Target, the MepB protein from Microbacteriaceae (possibly a single domain of it): MRTLRARHRDCSEPSADATNADYGAQTLTIDGLTARLRIGRVTPRKVGLFVAVWERGDDGTTRPFAAEGDTELLLVIVRDDAQLGLFTFPRRALCEHGILSVAGEGGKRGFRLYPPWSETSSAQARRTQQWQQGYFETISDLPA

Starting design, a minibinder of 92 residues: MKTREELKREIERLFEEASELMERAKNFMKKSKASFRARIKYVVVSVLFEQQSQRVKEQGEPTSKEELREIIDLLKAILKILREFLEEVESQ

Here is the predicted structure of the unmutated complex.
Amino acid sequence: MRTLRARHRDCSEPSADATNADYGAQTLTIDGLTARLRIGRVTPRKVGLFVAVWERGDDGTTRPFAAEGDTELLLVIVRDDAQLGLFTFPRRALCEHGILSVAGEGGKRGFRLYPPWSETSSAQARRTQQWQQGYFETISDLPA
Amino acid sequence: MKTREELKREIERLFEEASELMERAKNFMKKSKASFRARIKYVVVSVLFEQQSQRVKEQGEPTSKEELREIIDLLKAILKILREFLEEVESQ
Repeated sequence: MRTLRARHRDCSEPSADATNADYGAQTLTIDGLTARLRIGRVTPRKVGLFVAVWERGDDGTTRPFAAEGDTELLLVIVRDDAQLGLFTFPRRALCEHGILSVAGEGGKRGFRLYPPWSETSSAQARRTQQWQQGYFETISDLPA
Repeated sequence: MKTREELKREIERLFEEASELMERAKNFMKKSKASFRARIKYVVVSVLFEQQSQRVKEQGEPTSKEELREIIDLLKAILKILREFLEEVESQ
């Protein structure tokens, strides 16, 4: 007797992306979705964090990830002195906010992150923080 | 206040505990299905743990007290996430 529904996919083990090592770049599969994982880096003298989200082409140039490609989720781990958080950005949000290229046009090779604990002041940073907060969750508080 | 040696000893203690909990979490993930949210926690903590493992095993480079403190903070976060994960999945 064989189980017809015995095949369920767990997440794959993360694998390192050769092109984004400084940001903890890895690629994995979760329930059949291709996810790219990054660790946001705090930048000196600027509010928030920065993350690189690019790939290297066969010709050695860098380019944003494409909406037509296999990127379905972008996970970004963020922290400050008090907490650890996670952004989970679906493809639709990445397209809506210009992070993925479309038909070879646009996209970003990196972008700024503003978790809820960032004290944004410029209008642009506040707008970015506002849309990003819909994809944010706290994972853990850190000990004081 | 703390010396480099005291920080390194704390790292060793925290890393050993995190390794044990990581193995427990890995074994659970082999035997059972977890919710999507729990699987995300597992992935996040796995990536963070591997990053600290590489930093702890690095040779030939001095590690500043600031870097040692960062490793400690991240290992403590990893332990907290692992304890929460295990409590969640083992409570059914």

The site on MepB was a stretch of β-strands bordered by loops. The strands presented a hydrophobic surface that included Leu28, Ile30, Leu37, Ile39, Ile77, Leu84, Leu86 and Ile139. Around it lay a largely polar loop from Arg9 to Pro14, along with Tyr23, Arg79, Glu137 and Leu142. The starting binder laid its second helix across the strands, touching them through Phe36, Val43, Val44, Val47, Leu48 and Gln51, while its third helix contributed Leu74, Lys76 and Ile81. All structures and binding effects described here were computed from a model's assessment of the predicted interface, and none was measured.

Trial 1 introduced V44S and L74F into the starting design, and the result was far inferior by the score. Binder Val44, in helix 2, had rested on target Ile77 and Leu86, and binder Leu74, in helix 3, on target Arg79. The variant could not be placed reliably, so its contacts are unknown. A small polar serine would plausibly cover a hydrophobic patch poorly, but the bulkier phenylalanine may also have contributed.

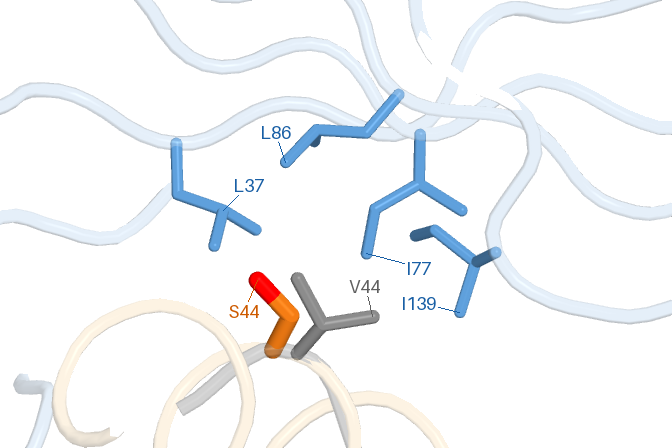
V44S, with the variant laid onto the earlier design's pose, showing the old side chain in gray, the new one in orange, and target Leu37, Ile77, Leu86 and Ile139 in blue. Only one of the repeated predictions is pictured each time, with dashes for its possible hydrogen bonds; some don't hold up in repeat predictions, and the text doesn't count them.

Trial 2, again from the starting design, combined R37K with D73I and was predicted to be strongly beneficial. In helix 3, binder Asp73 had only grazed target Leu142, whereas isoleucine packed against it, a better chemical match than a carboxylate. Binder Lys37 gave up the arginine's salt bridge to target Glu137. Elsewhere, binder Phe36 gained target Arg9, Asp10 and Cys11, and binder Arg39 lost its salt bridge to target Asp31. The added packing is a reasonable explanation, although neither substitution was tested alone. This variant became the current lead.

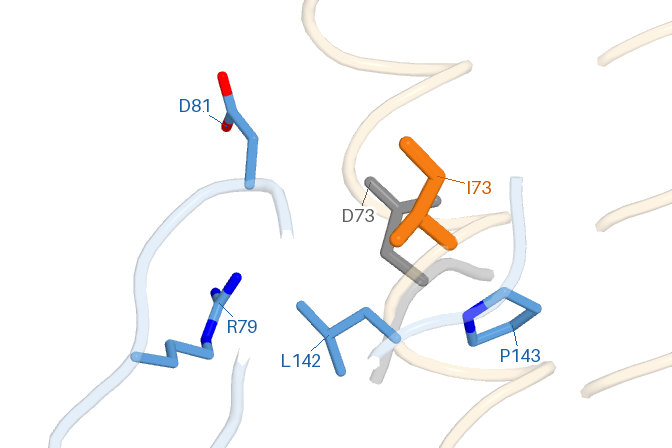
D73I beside target Arg79, Asp81, Leu142 and Pro143.

Trial 3 added M29W, S46K and A77M, giving a design superior by the score. In helix 1, binder Met29 had touched only target Glu13, while the broad tryptophan ring also covered Cys11 and Ser12. In helix 3, methionine reached target Arg79, Ala82 and Leu142 from a position where alanine had scarcely met the surface. Binder position 46 stayed at the fringe, and binder Lys37 formed a salt bridge with target Glu137. Wider coverage on both flanks of helix 2 may have outweighed the packing lost at target Leu28 and Pro14. All three substitutions were carried forward in the current lead.

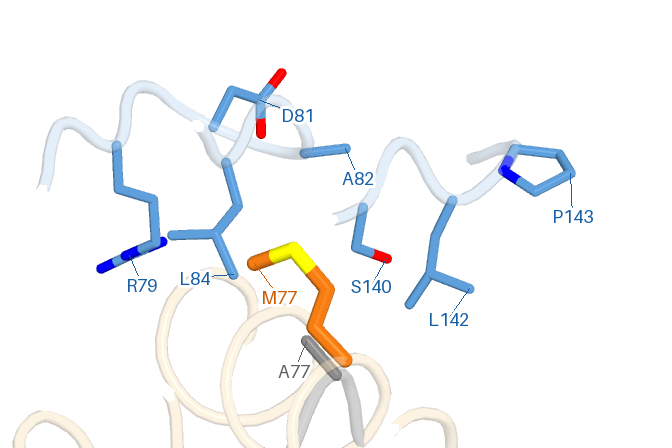
A77M among target Arg79, Ala82, Leu84 and Leu142.

In trial 4, R39K and I40H were together predicted to be strongly deleterious. Binder Arg39, in helix 2, had made a salt bridge to target Asp10 and a hydrogen bond to the backbone of target Arg9. Lysine kept the bridge but not that bond. Binder Ile40 had lain against target Cys11, whereas histidine met target Leu86 and hydrogen-bonded to Glu137. A polar ring may be costly beside the hydrophobic strands, even with a new hydrogen bond, but the two effects were not separated. Neither substitution was kept.

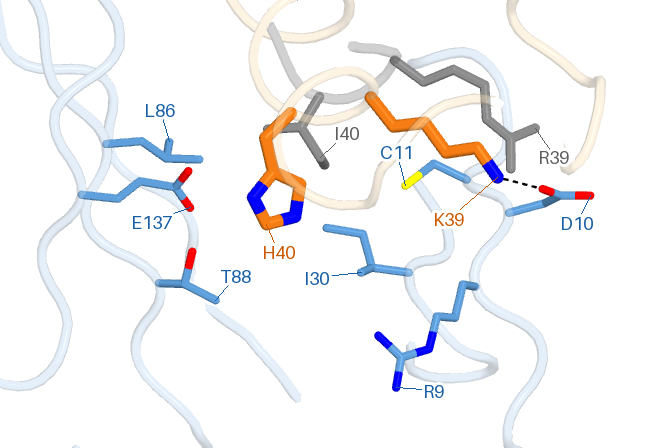
I40H and R39K with target Arg9, Asp10, Cys11, Leu86 and Glu137.

Trial 5 paired R39K with L48F and was far inferior to the current lead by the score. This time binder Lys39 touched target Cys11 and made neither of the arginine's polar contacts. Binder Phe48 retained leucine's partners, target Ile39, Ile77 and Leu84, and added Arg79. However, binder Val44 left target Leu86, and binder Val47 left target Leu37. One reading is that the large ring disturbed the seating of its neighbours. The pair was discarded.

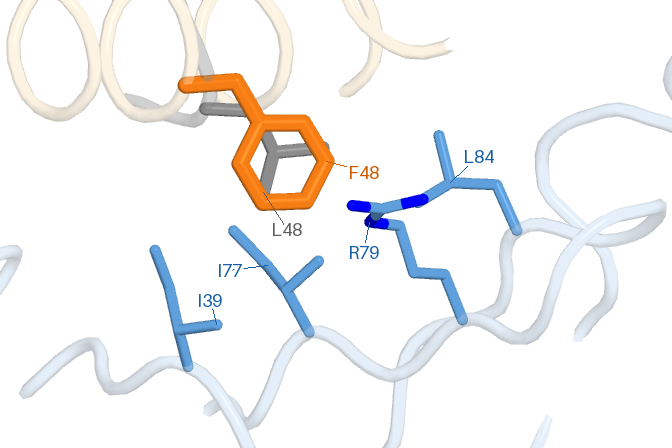
L48F with target Ile39, Ile77, Arg79 and Leu84.

Trial 6 made F36L, Q51R and K76F, a combination predicted to be neutral. Binder Leu36 held on to target Ile30 but no longer reached Arg9, Asp10 or Cys11, which suggests those loop contacts were dispensable. Binder Arg51 still lay on target Ile39 and gained a hydrogen bond to the backbone of Asp22, perhaps offset by repulsion from target Arg41. Binder position 76 only brushed target Leu142 with either side chain. The current lead was retained.

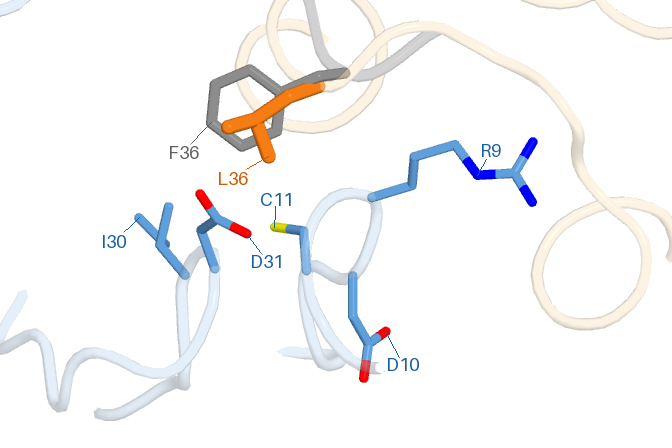
F36L near target Arg9, Asp10, Cys11 and Ile30.

Trial 7 brought in F36W, V43Y and E58D, and by the score it was greatly inferior. Binder Trp36 kept target Ile30 and exchanged the loop contacts for Leu4. Binder Tyr43 extended beyond valine's partner, target Pro14, to Cys11, Leu28 and the backbone of Ser12. Farther along helix 2, Glu58 had both packed against target Tyr23 and hydrogen-bonded to it, while aspartate, one methylene shorter, made no stable contact. Either that loss or crowding by the larger rings could explain the result, and the variant was dropped.

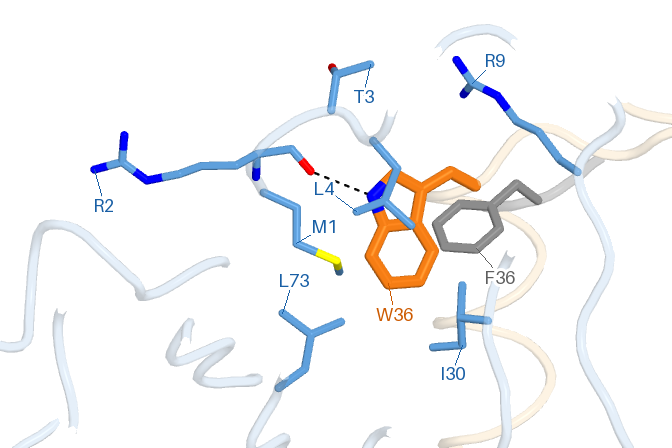
F36W with target Leu4, Arg9 and Ile30.

The substitutions of trial 8, V44R, Q54V and E58K, were predicted to be highly deleterious. Binder Val44 had sat among target Ile77, Leu84 and Leu86, and binder Gln54 and Glu58 had both engaged target Tyr23. No trustworthy arrangement of the new complex emerged, so contacts cannot settle the cause. Burying a long, charged arginine would be expected to cost a good deal, and the tyrosine's partners were replaced as well. Nothing was carried forward.

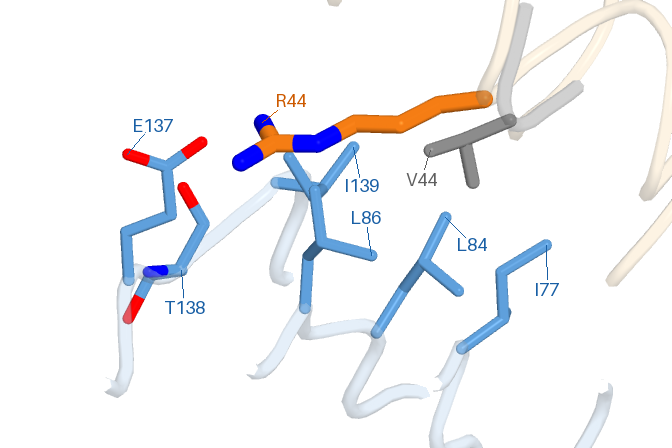
V44R, with the variant laid onto the earlier design's pose, among target Ile77, Leu84, Leu86 and Glu137.

Trial 9 tested V45Y, E58K and E70Q and came out far inferior by the score. Binder Tyr45 packed against target Leu84, which valine had hardly reached, and binder position 70 remained marginal. Binder Lys58 lost hold of target Tyr23, and a lysine side chain cannot accept a hydrogen bond as glutamate can. Binder Ile73 and Met77 also came away from target Ala82, so the damage may have had more than one source. The current lead stood.

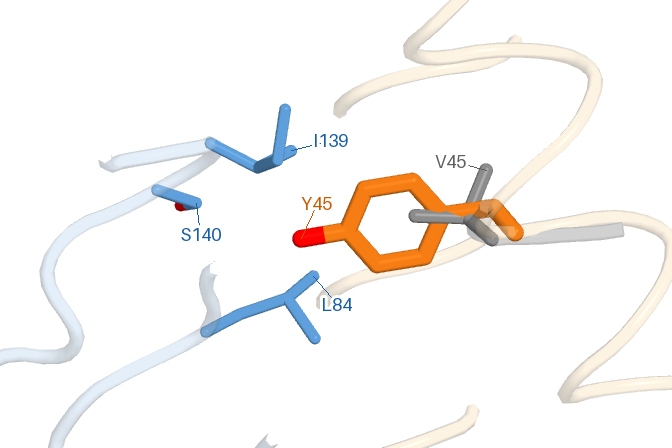
V45Y beside target Leu84, Ile139 and Ser140.

For trial 10, F36L with M77N, the prediction was neutral. Binder Leu36 again kept only target Ile30. Binder Asn77 stayed against target Leu142 and traded methionine's other packing for hydrogen bonds to target Ser140 and the backbone of Ala82. This edge of the site offers both polar and nonpolar partners, which may be why either side chain served. The substitutions were not adopted.

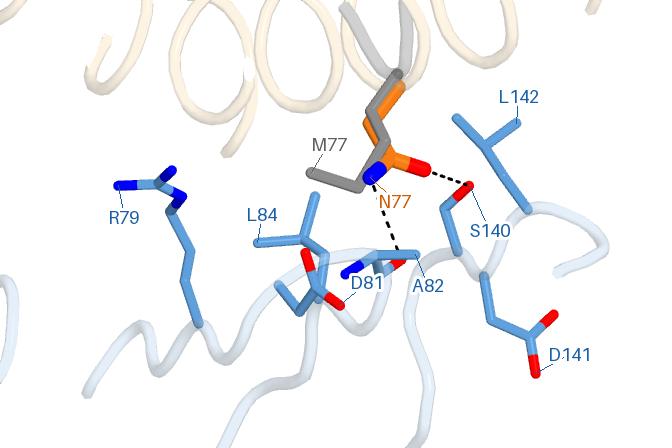
M77N with target Arg79, Ala82, Ser140 and Leu142.

Trial 11 combined Q51N and K80L and was about level with the current lead by the score. The shorter amide at binder position 51 still reached target Ile39. In helix 3, Leu80 settled against target Leu142, which lysine had only skimmed. The extra hydrophobic contact brought no evident gain, and the current lead was unchanged.

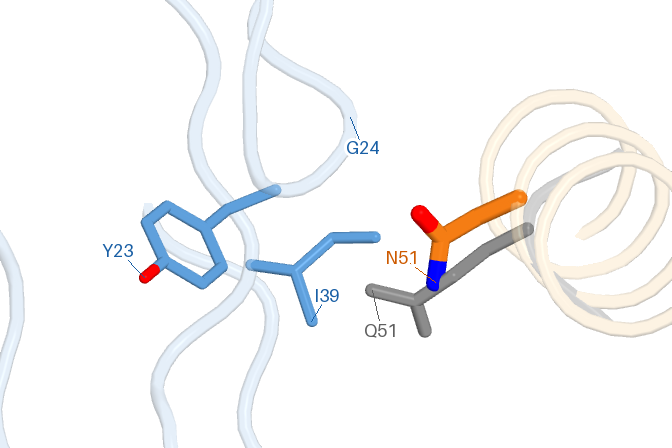
Q51N near target Tyr23, Gly24 and Ile39.

Trial 12 introduced R39Y, L48I and E58P, which were predicted to be strongly deleterious. Binder Tyr39 hydrogen-bonded to the backbone of target Ser12 and Thr29 but could not preserve the salt bridge to Asp10. Binder Ile48 kept target Ile39 and Ile77 while losing Leu84. Binder Pro58 made no lasting contact with target Tyr23, and proline also tends to disrupt helices. Any of these changes could have mattered, and none was kept.

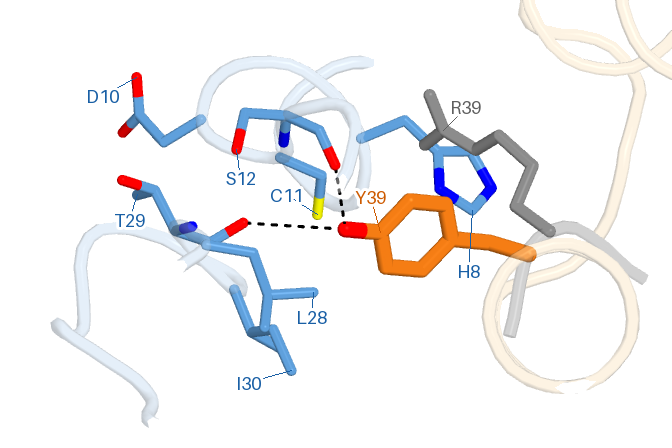
R39Y among target Asp10, Cys11, Ser12 and Thr29.

Trial 13, with W29S and Q51V, was predicted to be neutral. Binder Ser29 replaced tryptophan's broad contact on the loop with a hydrogen bond to target Glu13. Binder Val51 touched target Tyr23 as well as Ile39, and binder Glu70 gained a salt bridge to target Arg79. The tryptophan therefore seemed replaceable, at least in this company, which cautions against crediting it for the gain in trial 3. The current lead remained in place.

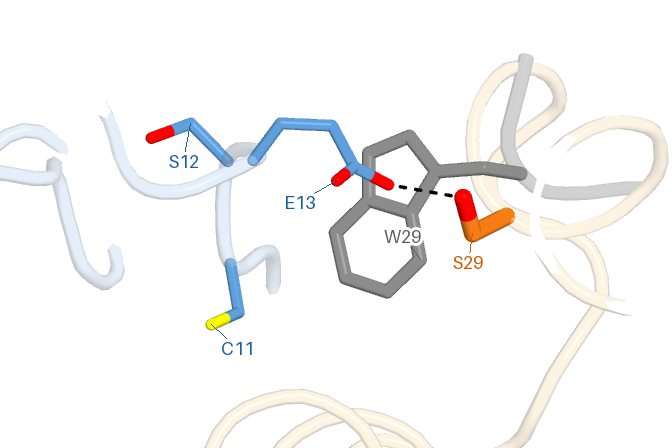
W29S beside target Cys11, Ser12 and Glu13.

In trial 14, R39K, V43I and V47L left the design essentially unchanged by the score. Binder Ile43 stayed on target Pro14, and binder Leu47 kept valine's partners, target Gly24, Gln26, Leu37, Ile39 and Ile77. Both positions apparently had room for another carbon. Binder Lys39 maintained the salt bridge to target Asp10. Its tolerance here shifts suspicion toward I40H in trial 4 and L48F in trial 5, without isolating either. The variant was not taken forward.

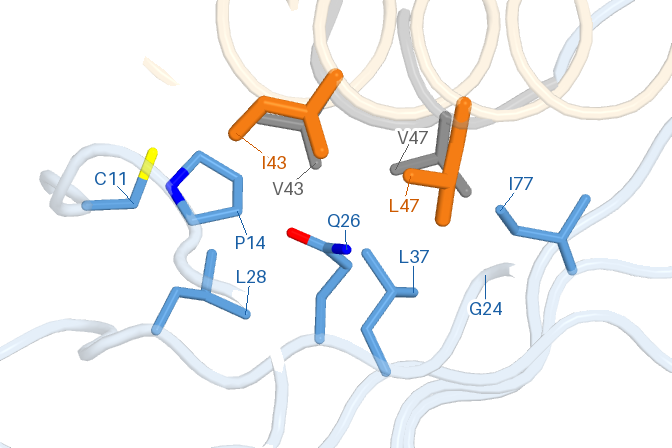
V47L and V43I with target Pro14, Gly24, Gln26, Leu37 and Ile77.

Trial 15 made K37Q and Q51E, with a neutral predicted effect. Binder Gln37 exchanged the salt bridge to target Glu137 for packing and a backbone hydrogen bond at target Arg5. Binder Glu51 lay against target Tyr23 and Ile39 and formed a salt bridge with target Arg41. Since arginine at binder position 51 had also been tolerated, charge there seemed to matter little. The current lead was kept.

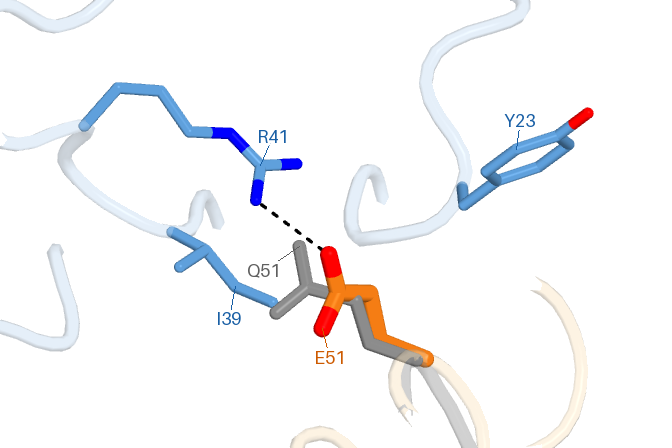
Q51E with target Tyr23, Ile39 and Arg41.

Trial 16 combined F36H, K41M and E58I, and the design was far inferior by the score. Binder His36 hydrogen-bonded to target Asp31 but gave up phenylalanine's packing, including that on Ile30. Binder Met41 lost lysine's contact with target Ile139, and binder Ile58 did not engage target Tyr23. Helix 2 thus shed contacts at widely spaced points, a plausible cause of the drop, and the variant was rejected.

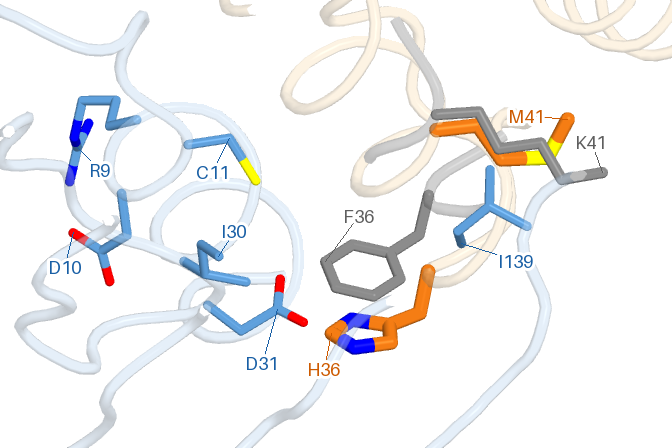
F36H and K41M with target Asp10, Ile30, Asp31 and Ile139.

The best design overall came from trial 3. It carried M29W, R37K, S46K, D73I and A77M, was far superior to the start by the score, and had a confidently predicted interface.

Final design: MKTREELKREIERLFEEASELMERAKNFWKKSKASFKARIKYVVVKVLFEQQSQRVKEQGEPTSKEELREIIILLKMILKILREFLEEVESQ

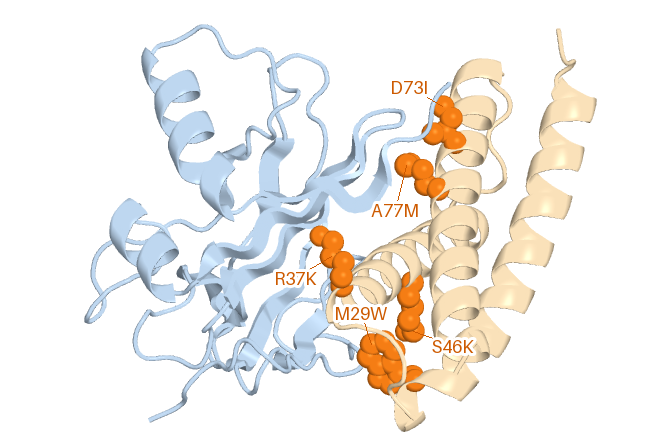
The whole final complex, with the target in pale blue, the binder in pale orange, and side chains that differ from the start as orange spheres.

Against this target, the predictions favor a helix that lays medium-sized aliphatic side chains on the hydrophobic strands. Binder Val44, Val47 and Leu48 formed that core, with Ile40 and Val43 against the adjoining loop, and Ile43 and Leu47 were acceptable alternatives. Toward one end of the helix, they favor phenylalanine or leucine at position 36 against target Ile30, and a positive side chain at 39 paired with target Asp10. Toward the other, they favor glutamate at 58 against target Tyr23. Every variant that replaced this glutamate was far inferior by the score, although each carried other substitutions too.

On helix 3, the predictions favor side chains that reach the target around Ala82 and Leu142, such as isoleucine at 73 and methionine or asparagine at 77. Binder positions 29, 37, 51, 76 and 80 appeared more permissive. The changes to avoid, all inferred from combined substitutions, are polar or charged residues at binder position 44, histidine at 36 or 40, larger aromatic rings at 36, 43, 45 or 48, and the loss of Glu58.